Engineer: The target is an ABM domain-containing protein from Kribbella, possibly one domain of it: MGILVRAEFVVRDGVEQEFAAAVRALLGRVAEEAGTLRYDWFRGPGYVVALEEYADSAAVLAHQEHVGDVLAQVFELAELTVLQVHGEVSPELRELLDSMPMAEVFPPLG

The starting antibody Fv is: VH: EVQLVESGGGLVQPGRSLTLSCGASGFTFSIYSMHWVRQAPGKGLEWVSGIRGDGTPIGYADSVKGRFIISRDNAKNSLYLHMRSLTAEDTALYYCAKGAADIDEDGRPKGYWGQGTLVTVSS VL: QSVLTQPPSVSAAPGQKVAISCSGSTSNIGLFIWSWYQQFPGTAPKLLLYDGTYWASGIPDRFSGSKSGTSATLGITGLQTGDEAVYFCSTLNYLLMVLLFGGGTKLTVL

Predicted structure:
Amino acid sequence: MGILVRAEFVVRDGVEQEFAAAVRALLGRVAEEAGTLRYDWFRGPGYVVALEEYADSAAVLAHQEHVGDVLAQVFELAELTVLQVHGEVSPELRELLDSMPMAEVFPPLG
Amino acid sequence: EVQLVESGGGLVQPGRSLTLSCGASGFTFSIYSMHWVRQAPGKGLEWVSGIRGDGTPIGYADSVKGRFIISRDNAKNSLYLHMRSLTAEDTALYYCAKGAADIDEDGRPKGYWGQGTLVTVSS
Amino acid sequence: QSVLTQPPSVSAAPGQKVAISCSGSTSNIGLFIWSWYQQFPGTAPKLLLYDGTYWASGIPDRFSGSKSGTSATLGITGLQTGDEAVYFCSTLNYLLMVLLFGGGTKLTVL
């Protein structure tokens, strides 16, 4: 079952160019990931949005491990304020998300 | 290209105060968390304190809480550690360290520790 | 929980291989960067690996890093007498920006 993720980041003042560079690095890395089906970034009013699609929970975890070094830089450049995860998450992914105060899981309706 | 240079170490008597400084260059200082890490003679590495880019302290090791204060001046690209009520247990080489590495477009990490400044607390 | 545990020492003959373990009491699943440092007597620690990526050019392929669960491993093959040093592991929790260090492992090549 696929996993859909929506994340919001508030970029720190004055580092928009550095943040854009980190996003380009993520996009380059994601091109190598078979389990990452979509990975798109959009500008919002005062924040940016990432819309992501993964084949399953294992693909989400594999992505995080693969790009952890770039994500560490992203977290210095911006604050993750919203993380919405939709689908049937594995116990391992649930454990990760439980450690993140901004994370919310939305199980399948049916 | 990233440079971190610590200074302000020296020989001090127990109970006295000392301020360490770290000058930074080669990266946008104000966005990165900065940390003090120390190594007592013959011992391992101990995280002492950290501070976020906006100047909000991350925290302090239990052994220094209430005695040490971390601060930064982003206009001067400088990190500080204000140490009070020093004891012999504070004797160590003190390193300044950048938080998350700066990852360039080629994916290589850029991050440094300084070379350290020695603090010796002895009567 | 707040401690990374390493064996105090390991040893092997020249040409052999060794693995240096590092374990924490919390899950490695998530927002952690694992790093390894090398320290020769009388010198400052040097960053060897950052999240599995070599820190500087010239680090031989015989050094490698891996992680599983709540642990990380530094692997060294083709041991040389010049590899004798103390090796430290470290984690950065990059959501909280908290650093932890292991106690160090003394490698002896005999």

Where do they meet?

Analyst: Mostly on the target's helices, around Q64 to L77, with E18, R29, E95 and L96 and loop residues R12, V15, M100 and M102 also at the site. Numbering is sequential along each chain, and residues without a heavy-chain or light-chain label are the target's. Every structure and outcome here is a computed estimate, not a measurement.

Engineer: The first mutant has light-chain S to T at position 27 and I to L at position 33. The serine grazes E95, and the isoleucine packs against G68, D69 and A72. Better, worse or a tie?

Analyst: A predicted tie, so the parent stays. The threonine makes no steady contact, and the leucine loses A72. Heavy-chain A100 loses its hold on A72 and its hydrogen bond to E76, while heavy-chain I31 gains E18, perhaps compensating.

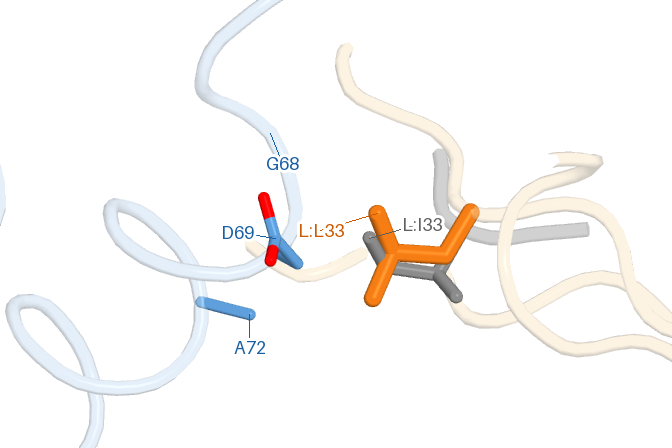
Light-chain I to L at position 33 beside G68, D69 and A72, with the old side chain gray, the new one orange and the target blue. These views use one predicted model apiece and draw its polar contacts as dashes; some don't hold up in repeat predictions, and the text doesn't count them.

Engineer: Take heavy-chain I to L at position 103 and light-chain Y to L at position 50. The isoleucine rests on D69, and the tyrosine brushes D69 and A72. Gain, loss or no change?

Analyst: A predicted loss. Heavy-chain L103 only skims D69, and light-chain L50 has no stable contact. Looser packing around D69 may be the cost, from either mutation.

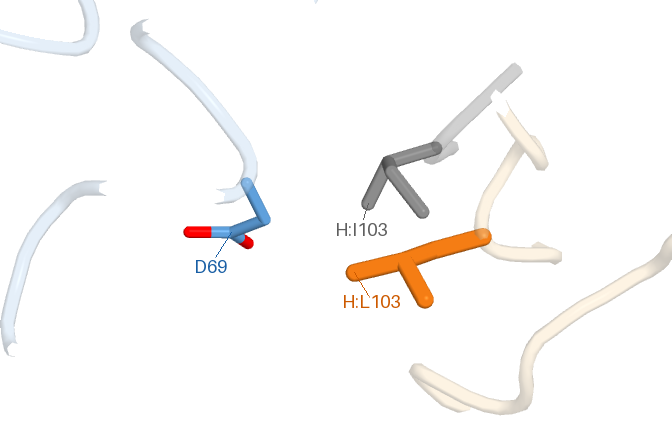
Heavy-chain I to L at position 103 near D69, with the old binder laid onto the new pose.

Engineer: Consider heavy-chain S to N at position 30 and D to E at position 102. The serine has no steady contact, and the aspartate hydrogen-bonds to Q73. Does this undermine the parent?

Analyst: No, it is predicted to build on it, and both mutations carry forward. The asparagine just reaches R12, the glutamate only grazes Q73, and heavy-chain A100 slips off A72. These contacts don't explain the gain.

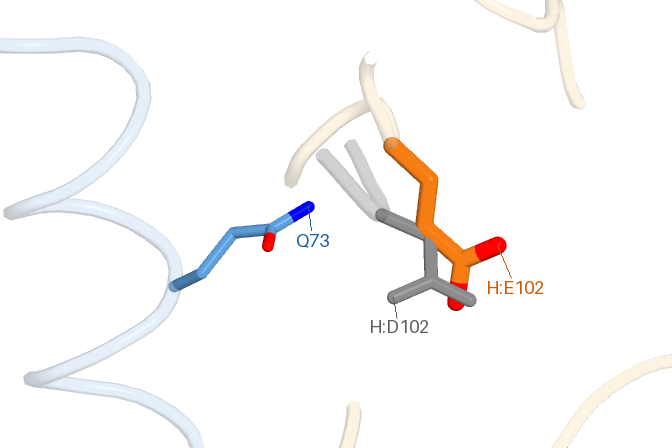
Heavy-chain D to E at position 102 beside Q73.

Engineer: What about light-chain D to T at position 51 and Y to F at position 94? The aspartate hydrogen-bonds to D69's backbone, despite their like charges. The tyrosine lies across G68, L71, A72 and F75. How would you tag it?

Analyst: Worse, as modelled. The phenylalanine keeps the same neighbours, and the threonine packs against D69 without the hydrogen bond. Losing that bond or the tyrosine's hydroxyl may outweigh any relief from repulsion.

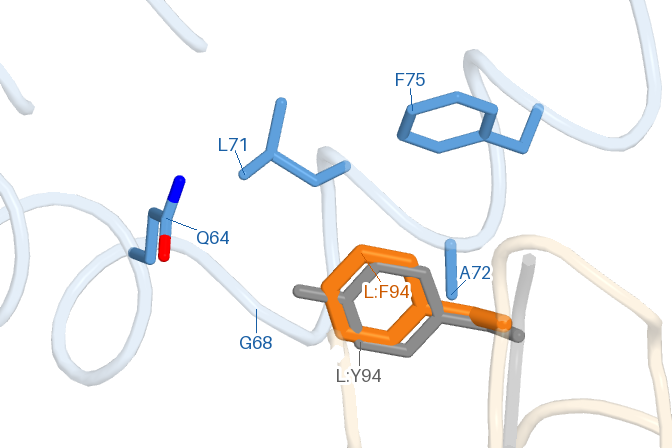
Light-chain Y to F at position 94 among Q64, G68, L71, A72 and F75.

Engineer: Now heavy-chain G to W at position 99, where glycine skims E76, and light-chain D to L at position 51, replacing that same aspartate. Gain or loss?

Analyst: A computed loss. The tryptophan finds no steady contact, and the leucine meets D69 without bonding. Light-chain Y54 comes off D69, although light-chain Y94 gains a hydrogen bond to Q64. Disturbing the D69 contacts may hurt, as may forcing bulk into a glycine's place.

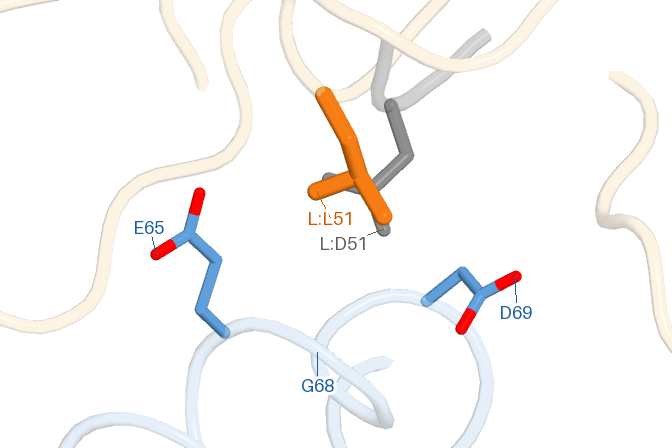
Light-chain D to L at position 51 near E65, G68 and D69.

Engineer: Suppose we have heavy-chain G to Q at position 53 and light-chain I to V at position 29. The glycine grazes R12, and the isoleucine sits against E95. Does that set the parent back?

Analyst: No, it is expected to keep pace, and the parent stays. The glutamine packs against R12 and hydrogen-bonds to E76's backbone and side chain, while the valine adds L96. Extra contacts bring no clear benefit, perhaps because the new bonds merely replace bonds to water.

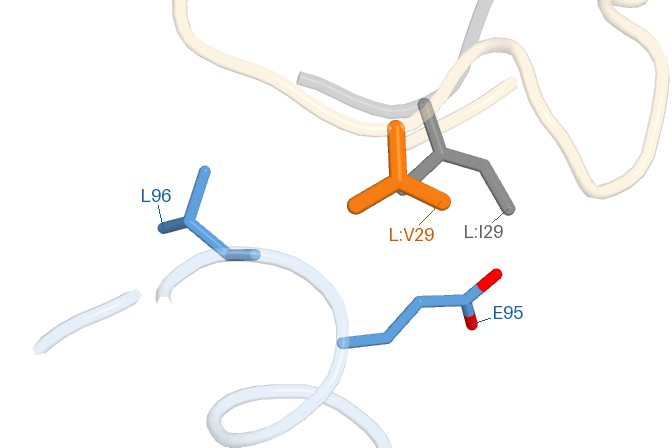
Light-chain I to V at position 29 beside E95 and L96.

Engineer: Take heavy-chain D to S at position 54 and light-chain Y to N at position 50. The old residues lightly touch R12 and D69, respectively. Better, worse or level?

Analyst: Predicted worse. The serine packs against R12, and the asparagine still brushes D69. Light-chain Y54 gives up its bond and packing with D69 for contact with R29, and heavy-chain Y32 leaves E76. New contacts from heavy-chain R52 to F75 and heavy-chain G53 to E76 don't rescue it. Light-chain Y50 may help position its neighbour, though removing an acid near R12 could also matter.

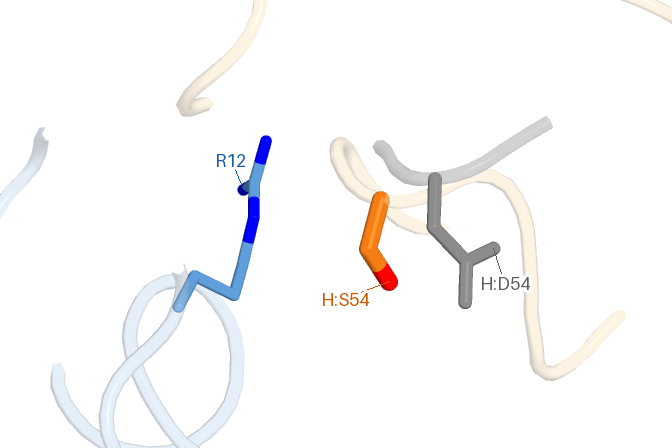
Heavy-chain D to S at position 54 beside R12.

Engineer: Consider light-chain Y to L at position 50 and Y to F at position 54. The first tyrosine grazes D69, while the second packs against it and hydrogen-bonds to both R29 and D69. What is the change?

Analyst: A large predicted loss. The leucine still grazes D69, and the phenylalanine touches R29 and D69 but has no hydroxyl to bond with. Light-chain D51 also loses its backbone bond to D69. This polar network probably matters, though the two mutations aren't separated.

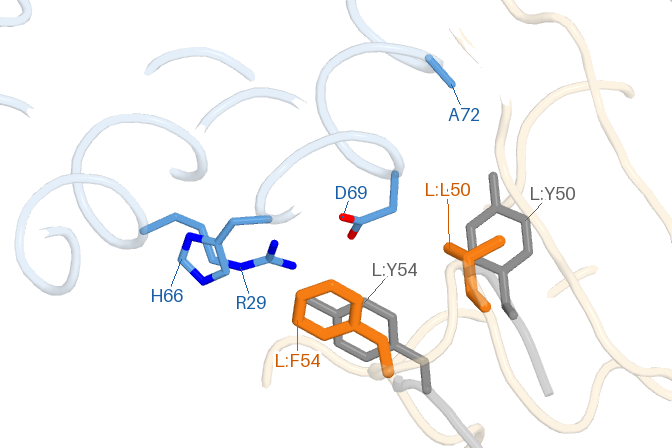
Light-chain Y to F at position 54 and Y to L at position 50, near R29, H66, D69 and A72.

Engineer: Pair heavy-chain I to L at position 103 with light-chain Y to F at position 94. The isoleucine now just skims D69, and the tyrosine covers G68, L71, A72 and F75. Does this undermine the parent?

Analyst: Yes, the prediction says it does. Both replacements keep those contacts, but light-chain L31 loses Q64 and F75. Subtle shape changes may disturb nearby packing. Each mutation has now appeared in two losing pairs, never alone.

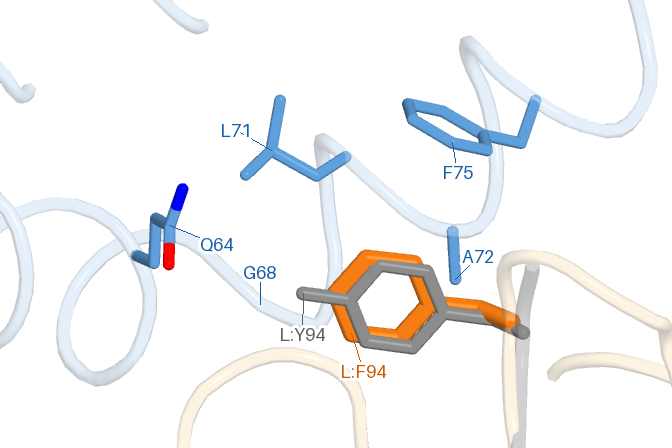
Light-chain Y to F at position 94 with Q64, G68, L71, A72 and F75.

Engineer: What about heavy-chain I to L at position 31 and A to I at position 100? The isoleucine packs against V15 and L77, with a backbone hydrogen bond to R12. The alanine hardly reaches A72 and E76. Your tag?

Analyst: Better in the prediction, and both mutations join the parent. The leucine trades the R12 bond for contact with E18, keeping V15 and L77. Heavy-chain I100 packs against A72 and E76, while heavy-chain Y32 leaves E76. Fuller nonpolar packing probably helps, though neither mutation can claim sole credit.

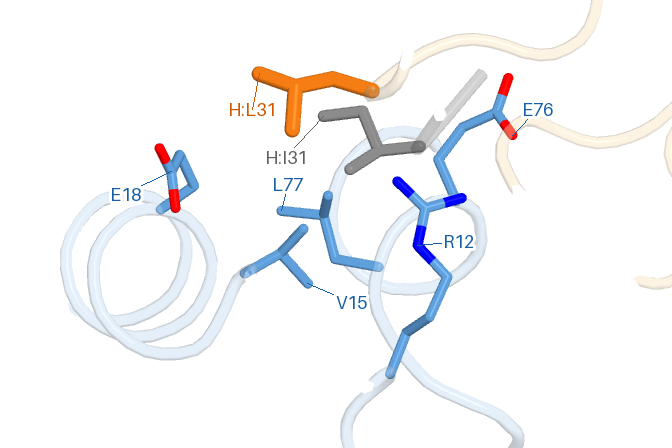
Heavy-chain I to L at position 31 among R12, V15, E18, E76 and L77.

Engineer: Now light-chain L to D at position 31 and M to K at position 97. The leucine contacts Q64, L96 and M100, and the methionine F75 and E76. Gain, loss or no change?

Analyst: A large predicted loss, with no reliable pose to read contacts from. Charges are costly to strip of water, so they probably suit this largely hydrophobic surface poorly.

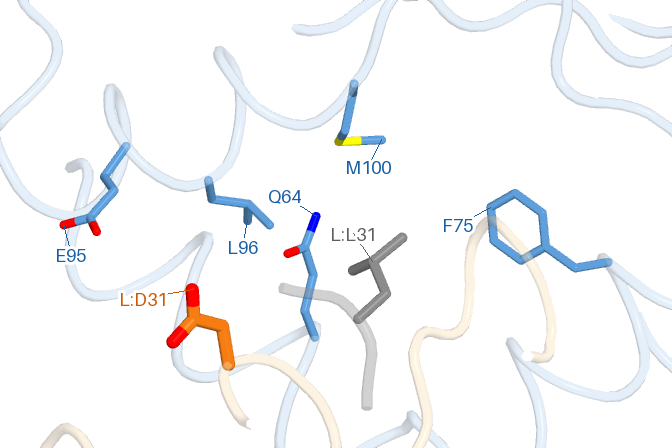
Light-chain L to D at position 31 near Q64, F75, E95, L96 and M100, with the mutant laid onto the parent's pose.

Engineer: Take heavy-chain G to Q at position 53, where glycine grazes R12, with light-chain M to N at position 97, where methionine lies against F75 and E76. Does the parent's performance hold up?

Analyst: No, it is predicted to fall sharply. The glutamine repeats its R12 and E76 contacts, and heavy-chain I100 gains Q73, but the short, polar asparagine loses F75 and hardly reaches E76. Since the glutamine appeared in an earlier tie, uncovering F75 is the likelier cause.

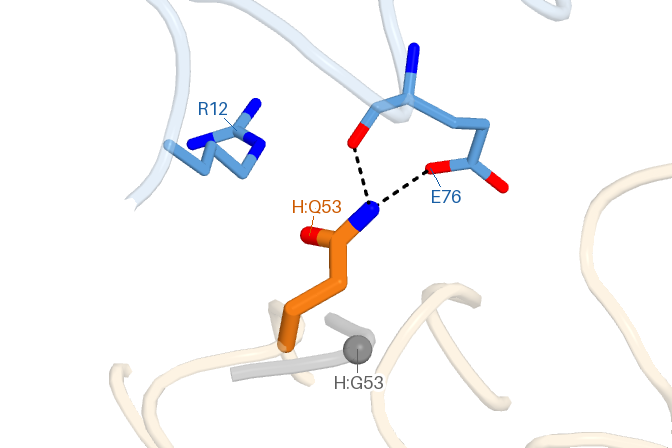
Heavy-chain G to Q at position 53 beside R12 and E76.

Engineer: Consider heavy-chain L to E at position 31 and light-chain G to V at position 30. The leucine packs against V15, E18 and L77, and the glycine brushes L96. Better, worse or a tie?

Analyst: Far worse, as computed. The glutamate keeps those neighbours but puts a negative charge beside E18 and against hydrophobic side chains, a plausible penalty. The valine packs against L96, though it could strain a loop that had glycine's flexibility.

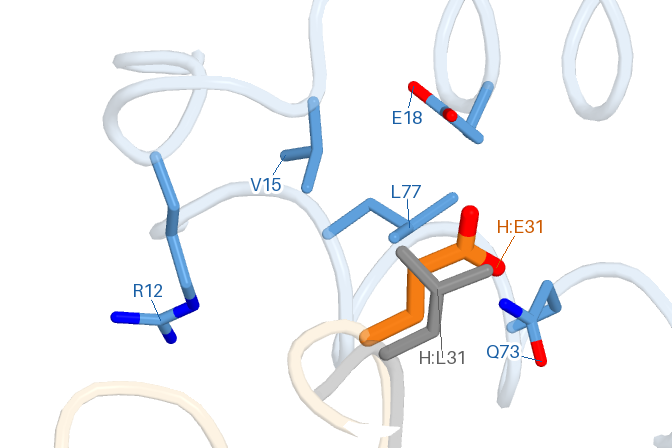
Heavy-chain L to E at position 31 among R12, V15, E18, Q73 and L77.

Engineer: Suppose it is heavy-chain L to M at position 31, replacing that same leucine, and light-chain D to E at position 51, where aspartate sits near D69's like charge. Gain or loss?

Analyst: A predicted loss. The methionine keeps E18 and L77 but misses V15, suggesting leucine's shape fits better. The longer glutamate skims E65, G68 and D69, keeping a negative charge in an acidic neighbourhood.

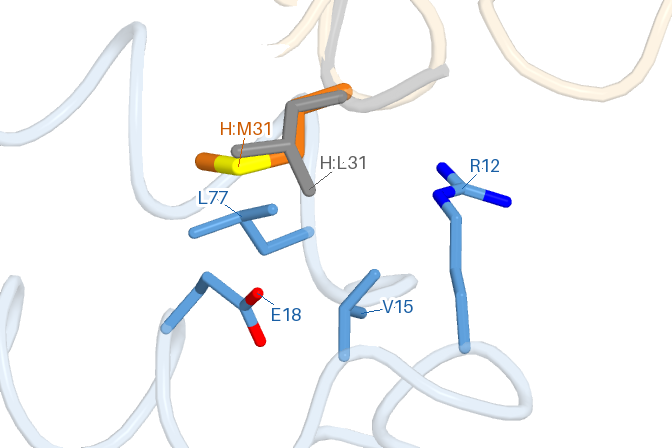
Heavy-chain L to M at position 31 near R12, V15, E18 and L77.

Engineer: What about heavy-chain D to F at position 54 and light-chain Y to P at position 94? The aspartate rests against R12, and the tyrosine spans G68, L71, A72 and F75. Does this undermine the parent?

Analyst: Yes, severely in the prediction. The phenylalanine still meets R12, but the proline keeps only A72 and F75. The pose shifts, with heavy-chain L31 losing L77 and light-chain M97 losing F75 and E76. Proline probably cannot replace the ring's broad surface and may distort the loop.

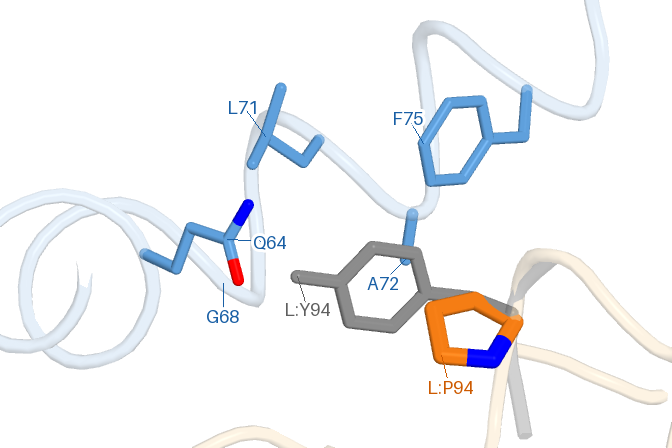
Light-chain Y to P at position 94 near Q64, G68, L71, A72 and F75.

Engineer: Which design comes out best overall?

Analyst: The one with heavy-chain N30, L31, I100 and E102, which ranks above the start and has a confidently predicted interface: VH: EVQLVESGGGLVQPGRSLTLSCGASGFTFNLYSMHWVRQAPGKGLEWVSGIRGDGTPIGYADSVKGRFIISRDNAKNSLYLHMRSLTAEDTALYYCAKGIAEIDEDGRPKGYWGQGTLVTVSS VL: QSVLTQPPSVSAAPGQKVAISCSGSTSNIGLFIWSWYQQFPGTAPKLLLYDGTYWASGIPDRFSGSKSGTSATLGITGLQTGDEAVYFCSTLNYLLMVLLFGGGTKLTVL

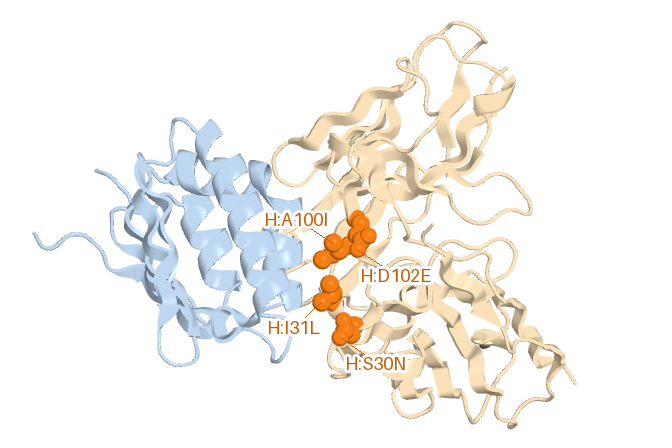
The whole final complex, with the target pale blue, the binder pale orange and the side chains that differ from the start as orange spheres.

Engineer: So what does this target want from a binder?

Analyst: The predictions favor hydrophobic cover over F75, L71, L96 and M100, supplied by light-chain L31, Y94, L95 and M97. They also favor heavy-chain L31 against V15 and L77, together with heavy-chain I100 against A72 and E76. The best design keeps hydrogen bonds from heavy-chain S33 to E76, heavy-chain N30 to R12, heavy-chain R52 to F75's backbone and light-chain Y54 to D69.

Mutations always come in pairs here, so individual blame is tentative. Still, the predictions argue against charged or short polar side chains on the hydrophobic patches, an acid beside E18, and replacing light-chain Y50, D51, Y54 or Y94 or heavy-chain I103.